# Side-chain replacements in an antibody Fv modelled against PurS

An arginine near the end of a helix formed the centre of the site on PurS, a subunit of phosphoribosylformylglycinamidine synthase from Synechococcales. Both chains of the starting antibody Fv converged on it. All structures and binding changes described here were computational predictions, and none was checked by experiment.

Target sequence: MPRYQARVLVHLRPSVLDPAGEATRSAASRLGVQGIERLRIGKAVELELEASDEADARQQVELLSDRLLANPVIENWTLELKLS

Starting design: VH: QVQLVESGGGVVRPGRSLRLSCAASGFTFSIFYMNWVRQAPGKGLEWVAYITHDGSRKYYRDSVKGRFTISRDDSKNTLYLQMNSLRTEDTAVYYCARAVLFTPDFANSPDNMGVWGLGTTVTVSS VL: DIVMTQSPLSLSVTPGEPASISCRSSQSLLKISIVTFLDWYLQKPGHSPQLLIYLTSNRASGVPDRFSGSGSGTEYTLKISRVEAEDVGVYYCMQTTPKSVTFGQGTKLEIK

Co-folded model of the target and the binder:
Amino acid sequence: MPRYQARVLVHLRPSVLDPAGEATRSAASRLGVQGIERLRIGKAVELELEASDEADARQQVELLSDRLLANPVIENWTLELKLS
Amino acid sequence: QVQLVESGGGVVRPGRSLRLSCAASGFTFSIFYMNWVRQAPGKGLEWVAYITHDGSRKYYRDSVKGRFTISRDDSKNTLYLQMNSLRTEDTAVYYCARAVLFTPDFANSPDNMGVWGLGTTVTVSS
Amino acid sequence: DIVMTQSPLSLSVTPGEPASISCRSSQSLLKISIVTFLDWYLQKPGHSPQLLIYLTSNRASGVPDRFSGSGSGTEYTLKISRVEAEDVGVYYCMQTTPKSVTFGQGTKLEIK
């Protein structure tokens, strides 16, 4: 079966407070980087899988993302998928 | 506190239609995948369909594909199963079931219990 | 479609003794999809099913630690270290792929 590389970017929804992002923005400002209006920190999850085609690979990673990789109360995710 | 309550079952003749409803309460309905599962009298559990949390994907067992439609209305916290062209082999108790979330932050949460309704009975007979 | 075959289909156990239920898939769950979930349910007489084990080996909230799950590939096992009267009912394994869900036939557990 073809092999796919998947990258799932998991990030807090815009309405959810991100203390780590704000701490980083504040630190950057104290160091002289003052033009950052908003800074958000997320996770990149990279995985490889075998699947029959791109649609199959996508459905597998979507299920994984929705039920395991992301906390659906506070996080969204996006998927980048390519044939290896 | 978490509840799923099915309704809309009944006795109908083959070829007719029924619409089942599942009213959800006590949890955030819009984040969960939802299932319909059925059990014929004296038989085991049989999955019928599931729908993703946002409704973007719907999947069915082969024997009901084209006849049954799963849907959800998050504004009413309600899951539906439209059953058309009913057959005698569709006779069963129909359960609404909330899919489990496996996210590490949720894995041991009381809010992430497997939850099933009590079922609604559908009888298809001549 | 994936067929899940449970063994035995019926089990009679003396209270306090261990029990083991196996669930075999027609194809390796690891090869079909990386996203294949294997769960165990108990349906007590007169009740709707309740979750016991999720993701092969994780006990659901409130499930006693005498229940354990294991397995990989085509072979999955639910073990009860000491059967109690309240454990009577029908046990089902269930697998989930992106496109389908399949239950085993069920294993009826009775007290001898």

Numbering is sequential along each chain, and antibody residues are labelled heavy or light. The central arginine, target Arg67, was hydrogen-bonded to the backbone of the third heavy loop and flanked by heavy Tyr33, heavy Phe102 and light Phe37. Earlier in the helix, the light chain covered target Gln60, Leu63 and Leu64, while heavy Arg57 paired with target Glu62. Beyond the helix, heavy Ile31, Leu101 and Phe106 met target Pro72.

Each step was made from, and compared with, the best design up to that point, called the parent sequence. Only replacements that improved on it were carried forward.

## Step 1: heavy D105L and F106V

Together, heavy D105L and F106V were predicted to destabilize the complex strongly. Heavy Asp105 had grazed target Asn71, and heavy Phe106 had rested against target Pro72 and Val73. The variant could not be placed reliably on the target. Losing either the charge or the ring may have altered the loop, but their effects could not be separated.

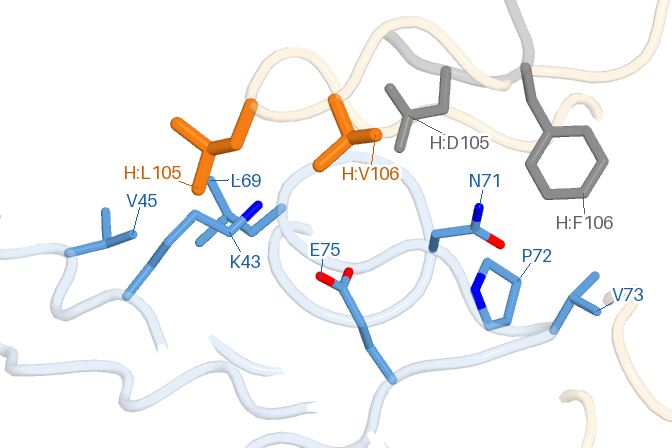
Heavy D105L and F106V, laid onto the parent's pose near target Asn71, Pro72 and Val73, with old side chains gray, new ones orange and target residues blue. Here and below, any dashes link polar atoms that lie close in one sampled model; a bond that most other predictions lack is treated as absent in the text.

## Step 2: heavy F102Y

Heavy F102Y was predicted to stabilize the complex and entered the parent sequence. Tyrosine kept the backbone hydrogen bond with target Arg67 and the packing against Arg67 and Leu68. Elsewhere, the backbone of light Val35 gained a bond to target Gln60, while heavy Phe106 left target Pro72 and Val73. The unchanged local contacts did not explain the benefit of the hydroxyl.

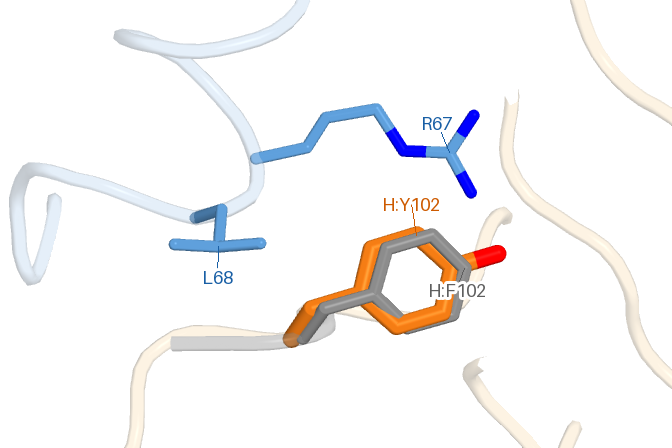
Heavy F102Y beside target Arg67 and Leu68.

## Step 3: heavy R57H

Predicted stability was essentially unchanged by heavy R57H, so arginine stayed. Histidine gave up the salt bridge to target Glu62 and the packing against Gln59, and heavy Tyr59 lost its hydrogen bond to that glutamine. These contacts apparently contributed little on balance, as often happens where water competes for polar groups.

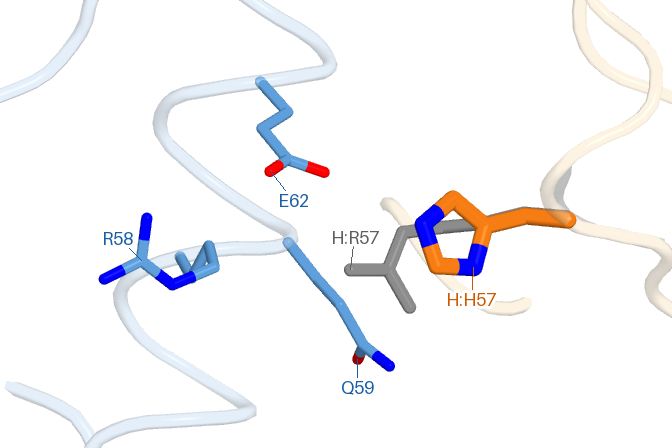
Heavy R57H near target Arg58, Gln59 and Glu62.

## Step 4: heavy Y102L

Heavy Y102L was predicted to destabilize the complex severely. The tyrosine had lain against target Arg67 and Leu68, whereas the leucine variant had no dependable binding arrangement. Leucine offers the same backbone groups for hydrogen bonding, so the likely loss was the flat ring, which phenylalanine and tyrosine can both lay along an arginine.

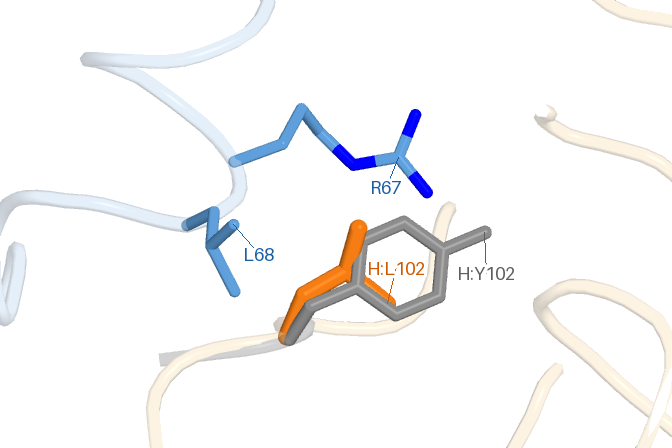
Heavy Y102L with target Arg67 and Leu68.

## Step 5: heavy Y33T, light V35L and T96V

A large destabilization was predicted for heavy Y33T with light V35L and T96V. Heavy Thr33 lost the tyrosine's hydrogen bond to target Asp66 and scarcely reached Arg67. Light Leu35 met target Leu68 in place of Gln60, Leu63 and Leu64, while light Val96 settled against target Leu63. Heavy Arg57 gained a salt bridge to target Asp66, but heavy Tyr59 and Thr103 lost hydrogen bonds. Such scattered changes suggested that the whole interface had shifted.

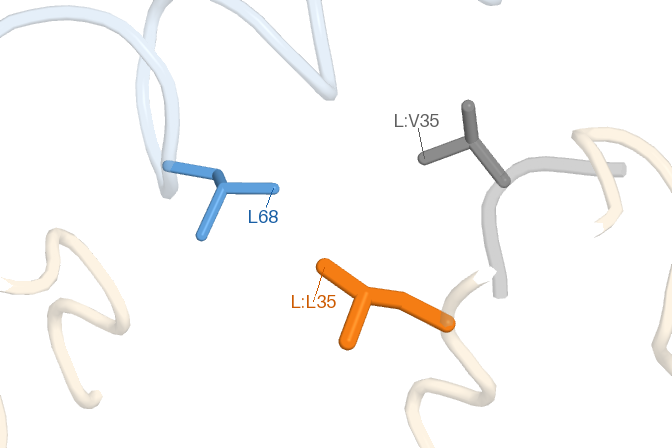
Light V35L near target Leu68, with the old binder laid onto the new pose.

## Step 6: heavy A99S

Heavy A99S was predicted to destabilize the complex. Alanine and serine both made only marginal contact with target Arg67, and heavy Tyr59 lost its bond to target Gln59. That bond had also disappeared without cost in step 3, so the contacts offered no clear explanation.

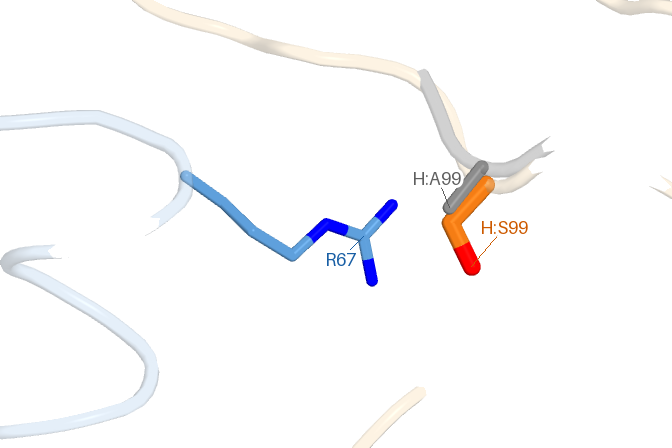
Heavy A99S next to target Arg67.

## Step 7: heavy R57K and V100Y

The pair heavy R57K and V100Y was predicted to destabilize the complex greatly. Heavy Arg57 had paired with target Glu62, and the backbone of heavy Val100 had bonded to target Arg67, but no trustworthy model emerged for the variant. Since lysine kept the charge at a position that had tolerated histidine, crowding by the tyrosine seemed the likelier cause, although it was not tested alone.

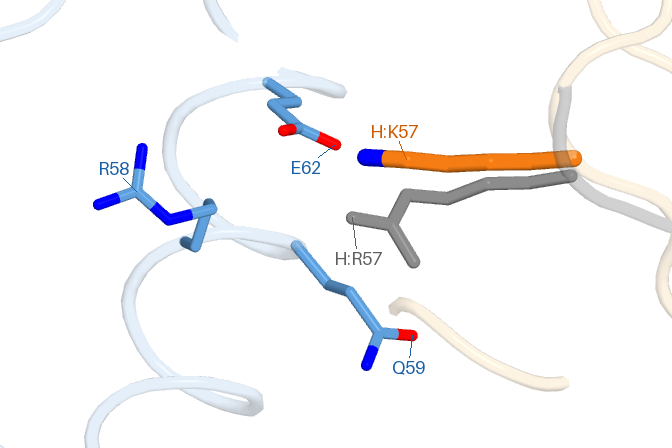
Heavy R57K, laid onto the parent's pose beside target Gln59 and Glu62.

## Step 8: heavy H53S, L101P and Y102D

Combining heavy H53S, L101P and Y102D was predicted to be strongly destabilizing, and the binding position became uncertain. Heavy His53 had only skimmed target Asp66, but heavy Leu101 had covered target Pro72, and heavy Tyr102 target Arg67 and Leu68. Removing the ring probably mattered, as in step 4, and an acid near the arginine did not rescue the combination.

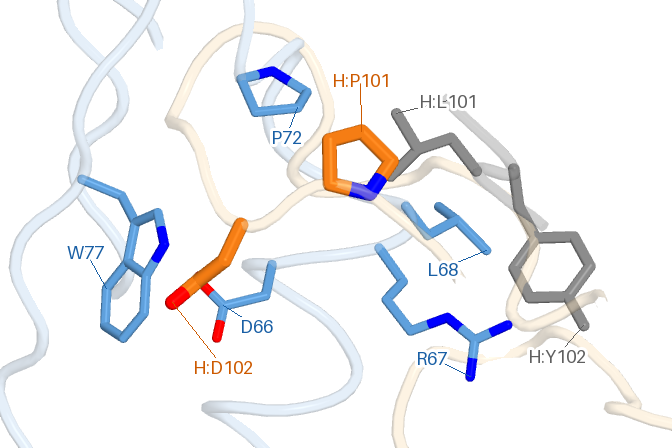
Heavy Y102D and L101P, laid onto the parent's pose near target Arg67, Leu68 and Pro72.

## Step 9: heavy V100P and L101Y

Heavy V100P with L101Y was predicted to stabilize the complex, and both were carried forward. Heavy Pro100 preserved the backbone bond to target Arg67. Where leucine had reached only target Pro72, heavy Tyr101 also spanned target Asp66 and Arg67, and heavy Phe106 returned to target Val73. The ring plausibly bridged the target's helix and loop while proline stiffened the antibody backbone, though neither effect was isolated.

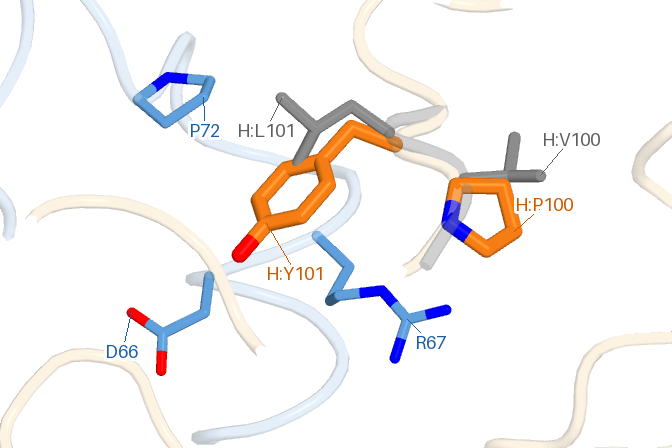
Heavy L101Y and V100P with target Asp66, Arg67 and Pro72.

## Step 10: heavy F32Y, P100V and Y101L

Heavy F32Y, joined to the reversions P100V and Y101L, was predicted to destabilize the complex. Heavy Leu101 again met only target Pro72, and heavy Tyr32 found no lasting partner. Heavy Tyr33 gained contact with target Leu63, while heavy Ile31 lost target Val73. The result agreed with step 9, although heavy F32Y may have contributed.

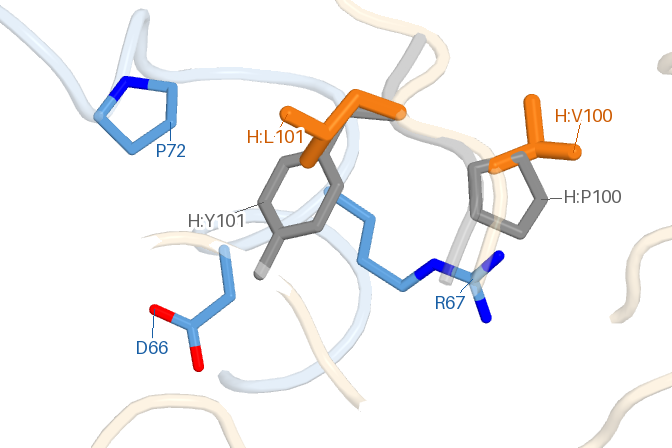
Heavy Y101L and P100V with target Asp66, Arg67 and Pro72.

## Step 11: heavy F32V and H53T, light V35L

A less stable complex was predicted for heavy F32V and H53T with light V35L. The heavy replacements removed faint contacts with target Pro72 and Asp66. Light Leu35 still lay against target Gln60 and Leu64, but lost Leu63 and the backbone bond to Gln60. As in step 5, the longer side chain appeared to fit the helix less well than valine.

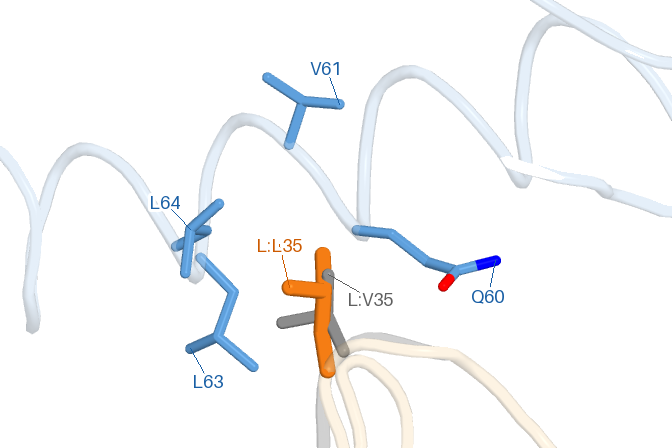
Light V35L among target Gln60, Leu63 and Leu64.

## Step 12: heavy R57N and Y102A, light V35I

Heavy R57N and Y102A with light V35I were predicted to destabilize the complex sharply, leaving no credible docked structure. The original residues had engaged the target helix from Gln59 to Leu68. Given step 4, loss of the heavy Tyr102 ring could have sufficed, so little could be inferred about the asparagine or isoleucine.

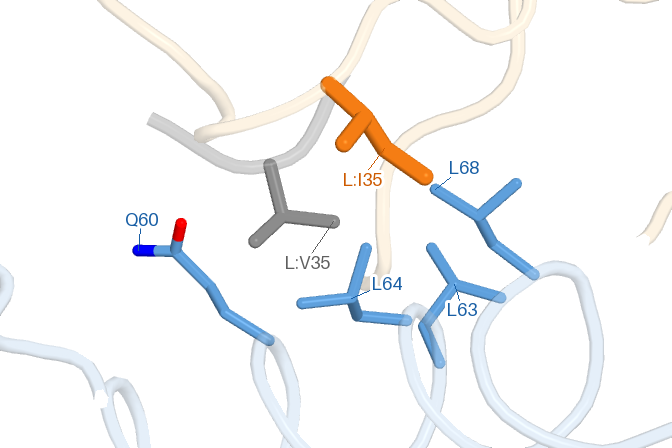
Light V35I near target Gln60, Leu63, Leu64 and Leu68.

## Step 13: heavy Y33R, R57K and Y101G

For heavy Y33R, R57K and Y101G, the prediction was a large destabilization, with no reliable placement. Both tyrosines had lain against target Asp66 and Arg67, and heavy Arg57 had paired with target Glu62. Lysine conserved that charge, but the new arginine may have repelled target Arg67, and glycine probably loosened the loop as well as removing a ring.

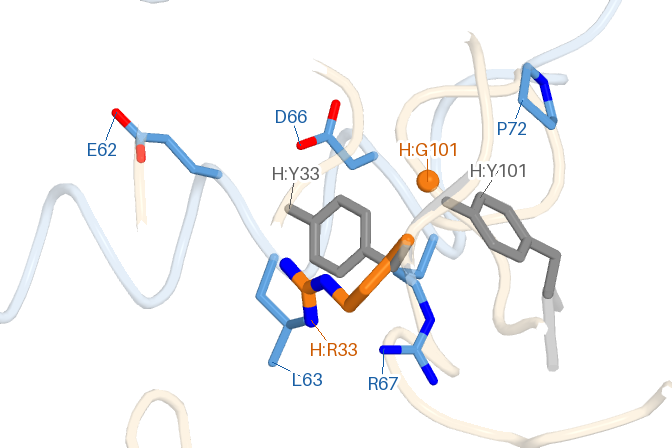
Heavy Y33R and Y101G, laid onto the parent's pose near target Asp66, Arg67 and Pro72.

## Step 14: heavy A99S, light L30R and I34V

Heavy A99S with light L30R and I34V was predicted to stabilize the complex, and all three joined the parent sequence. The contacts did not show why. Heavy Ser99 remained at the fringe of target Arg67, light Arg30 had no steady partner, and light Val34 kept the backbone bond to target Gln60. Because heavy A99S alone had been unfavorable, either the light replacements outweighed it or the loop altered in step 9 accommodated it better.

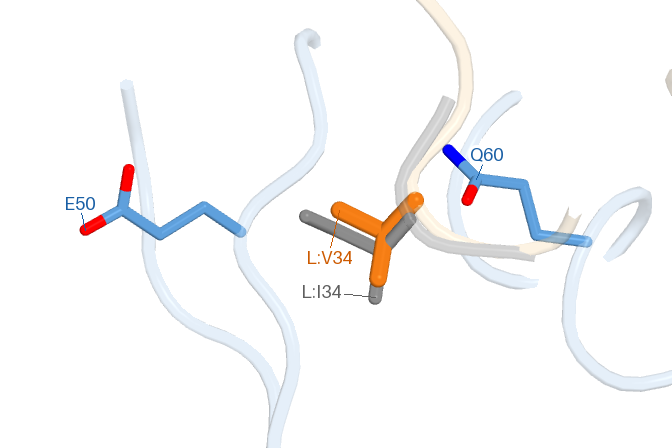
Light I34V with target Glu50 and Gln60.

## Step 15: light V35D

Light V35D was predicted to destabilize the complex strongly. Valine had bonded through its backbone to target Gln60 and nestled against Leu63 and Leu64, whereas the variant could not be positioned with confidence. Burying a carboxylate against leucines would strip away its water without supplying a countercharge, which probably explained the penalty.

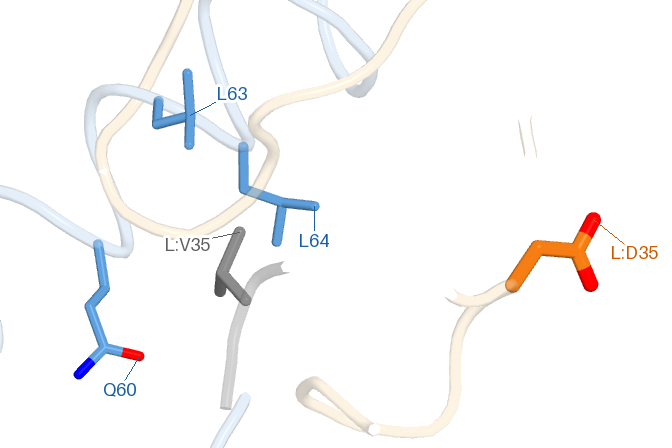
Light V35D, laid onto the parent's pose beside target Gln60, Leu63 and Leu64.

## Step 16: heavy F106L

Heavy F106L was predicted to leave stability about the same and was not retained. Contact moved from target Val73 to Asn71 and Pro72. This edge of the site seemed to accept either hydrophobic side chain, with no particular need for a ring.

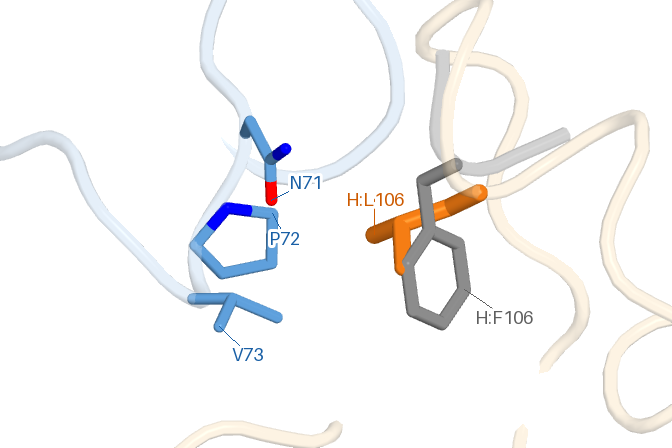
Heavy F106L near target Asn71, Pro72 and Val73.

## Step 17: heavy S99D and Y101P, light V34I

Heavy S99D and Y101P with light V34I were predicted to destabilize the complex greatly. Heavy Asp99 formed a salt bridge with target Arg67, but that arginine lost its packing with heavy Tyr33 and its bond to heavy Pro100. Heavy Pro101 retained only target Pro72. Light Ile34 touched target Gln60 without the backbone bond, and heavy Tyr59 released target Gln59. The new charge pair apparently could not repay these losses.

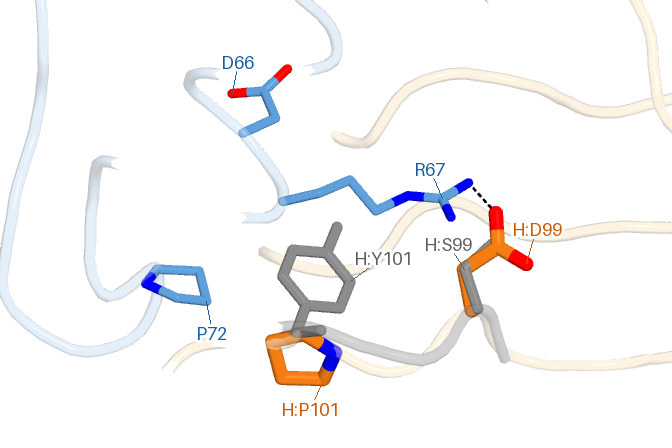
Heavy Y101P and S99D with target Asp66, Arg67 and Pro72.

## Step 18: heavy I31W and Y33M

A far less stable complex was predicted for heavy I31W with Y33M. Heavy Trp31 kept target Val73 but exchanged Pro72 for Arg13. Heavy Met33 still lay against target Asp66 and Arg67, without the hydrogen bond to Asp66. Heavy Phe32 and Ser99 gained packing, while heavy Arg57 and Tyr59 lost hold of target Gln59. Either the missing phenol or the bulk of tryptophan could have been responsible.

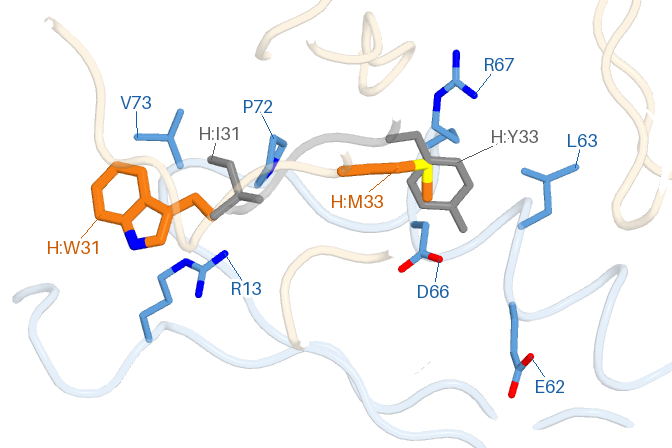
Heavy Y33M and I31W near target Arg13, Asp66, Arg67, Pro72 and Val73.

## The resulting design and the preferences of the site

The best design was the one from step 14, carrying heavy A99S, V100P, L101Y and F102Y with light L30R and I34V. It was predicted to form a far more stable complex than the starting Fv.

Final design: VH: QVQLVESGGGVVRPGRSLRLSCAASGFTFSIFYMNWVRQAPGKGLEWVAYITHDGSRKYYRDSVKGRFTISRDDSKNTLYLQMNSLRTEDTAVYYCARSPYYTPDFANSPDNMGVWGLGTTVTVSS VL: DIVMTQSPLSLSVTPGEPASISCRSSQSLRKISVVTFLDWYLQKPGHSPQLLIYLTSNRASGVPDRFSGSGSGTEYTLKISRVEAEDVGVYYCMQTTPKSVTFGQGTKLEIK

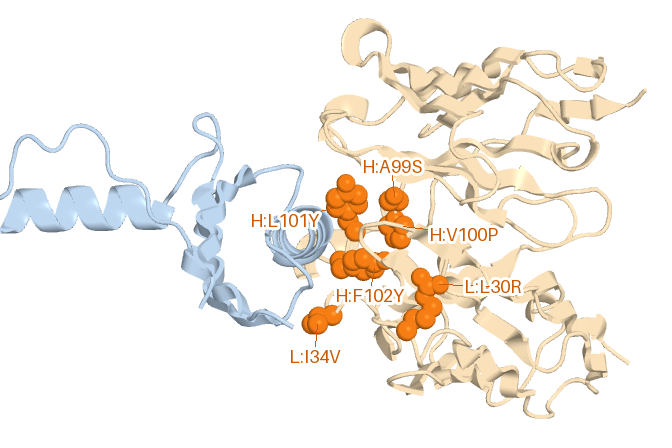
The whole final complex, with the target pale blue, the binder pale orange and side chains that differ from the start as orange spheres.

Above all, the predictions favored aromatic rings and backbone hydrogen bonds around target Arg67. The evidence was clearest at heavy position 102, where tyrosine surpassed phenylalanine and leucine fared far worse. In the final model, this tyrosine also made a further hydrogen bond to the arginine. Heavy Pro100 and Tyr101 were favored as a pair. Heavy Tyr33, bonded to target Asp66, appeared worth keeping, although it was only ever replaced in combination.

At target Gln60, Leu63 and Leu64, the predictions favored a compact hydrophobic residue, light Val35, accompanied by light Phe37 and by hydrogen bonds from the first light loop to the glutamine. The edges were more permissive, accepting histidine at heavy position 57 and leucine at heavy position 106. The predictions disfavored an acid against the target's leucines and every variant that removed a ring from around target Arg67, even one that gained a salt bridge to it.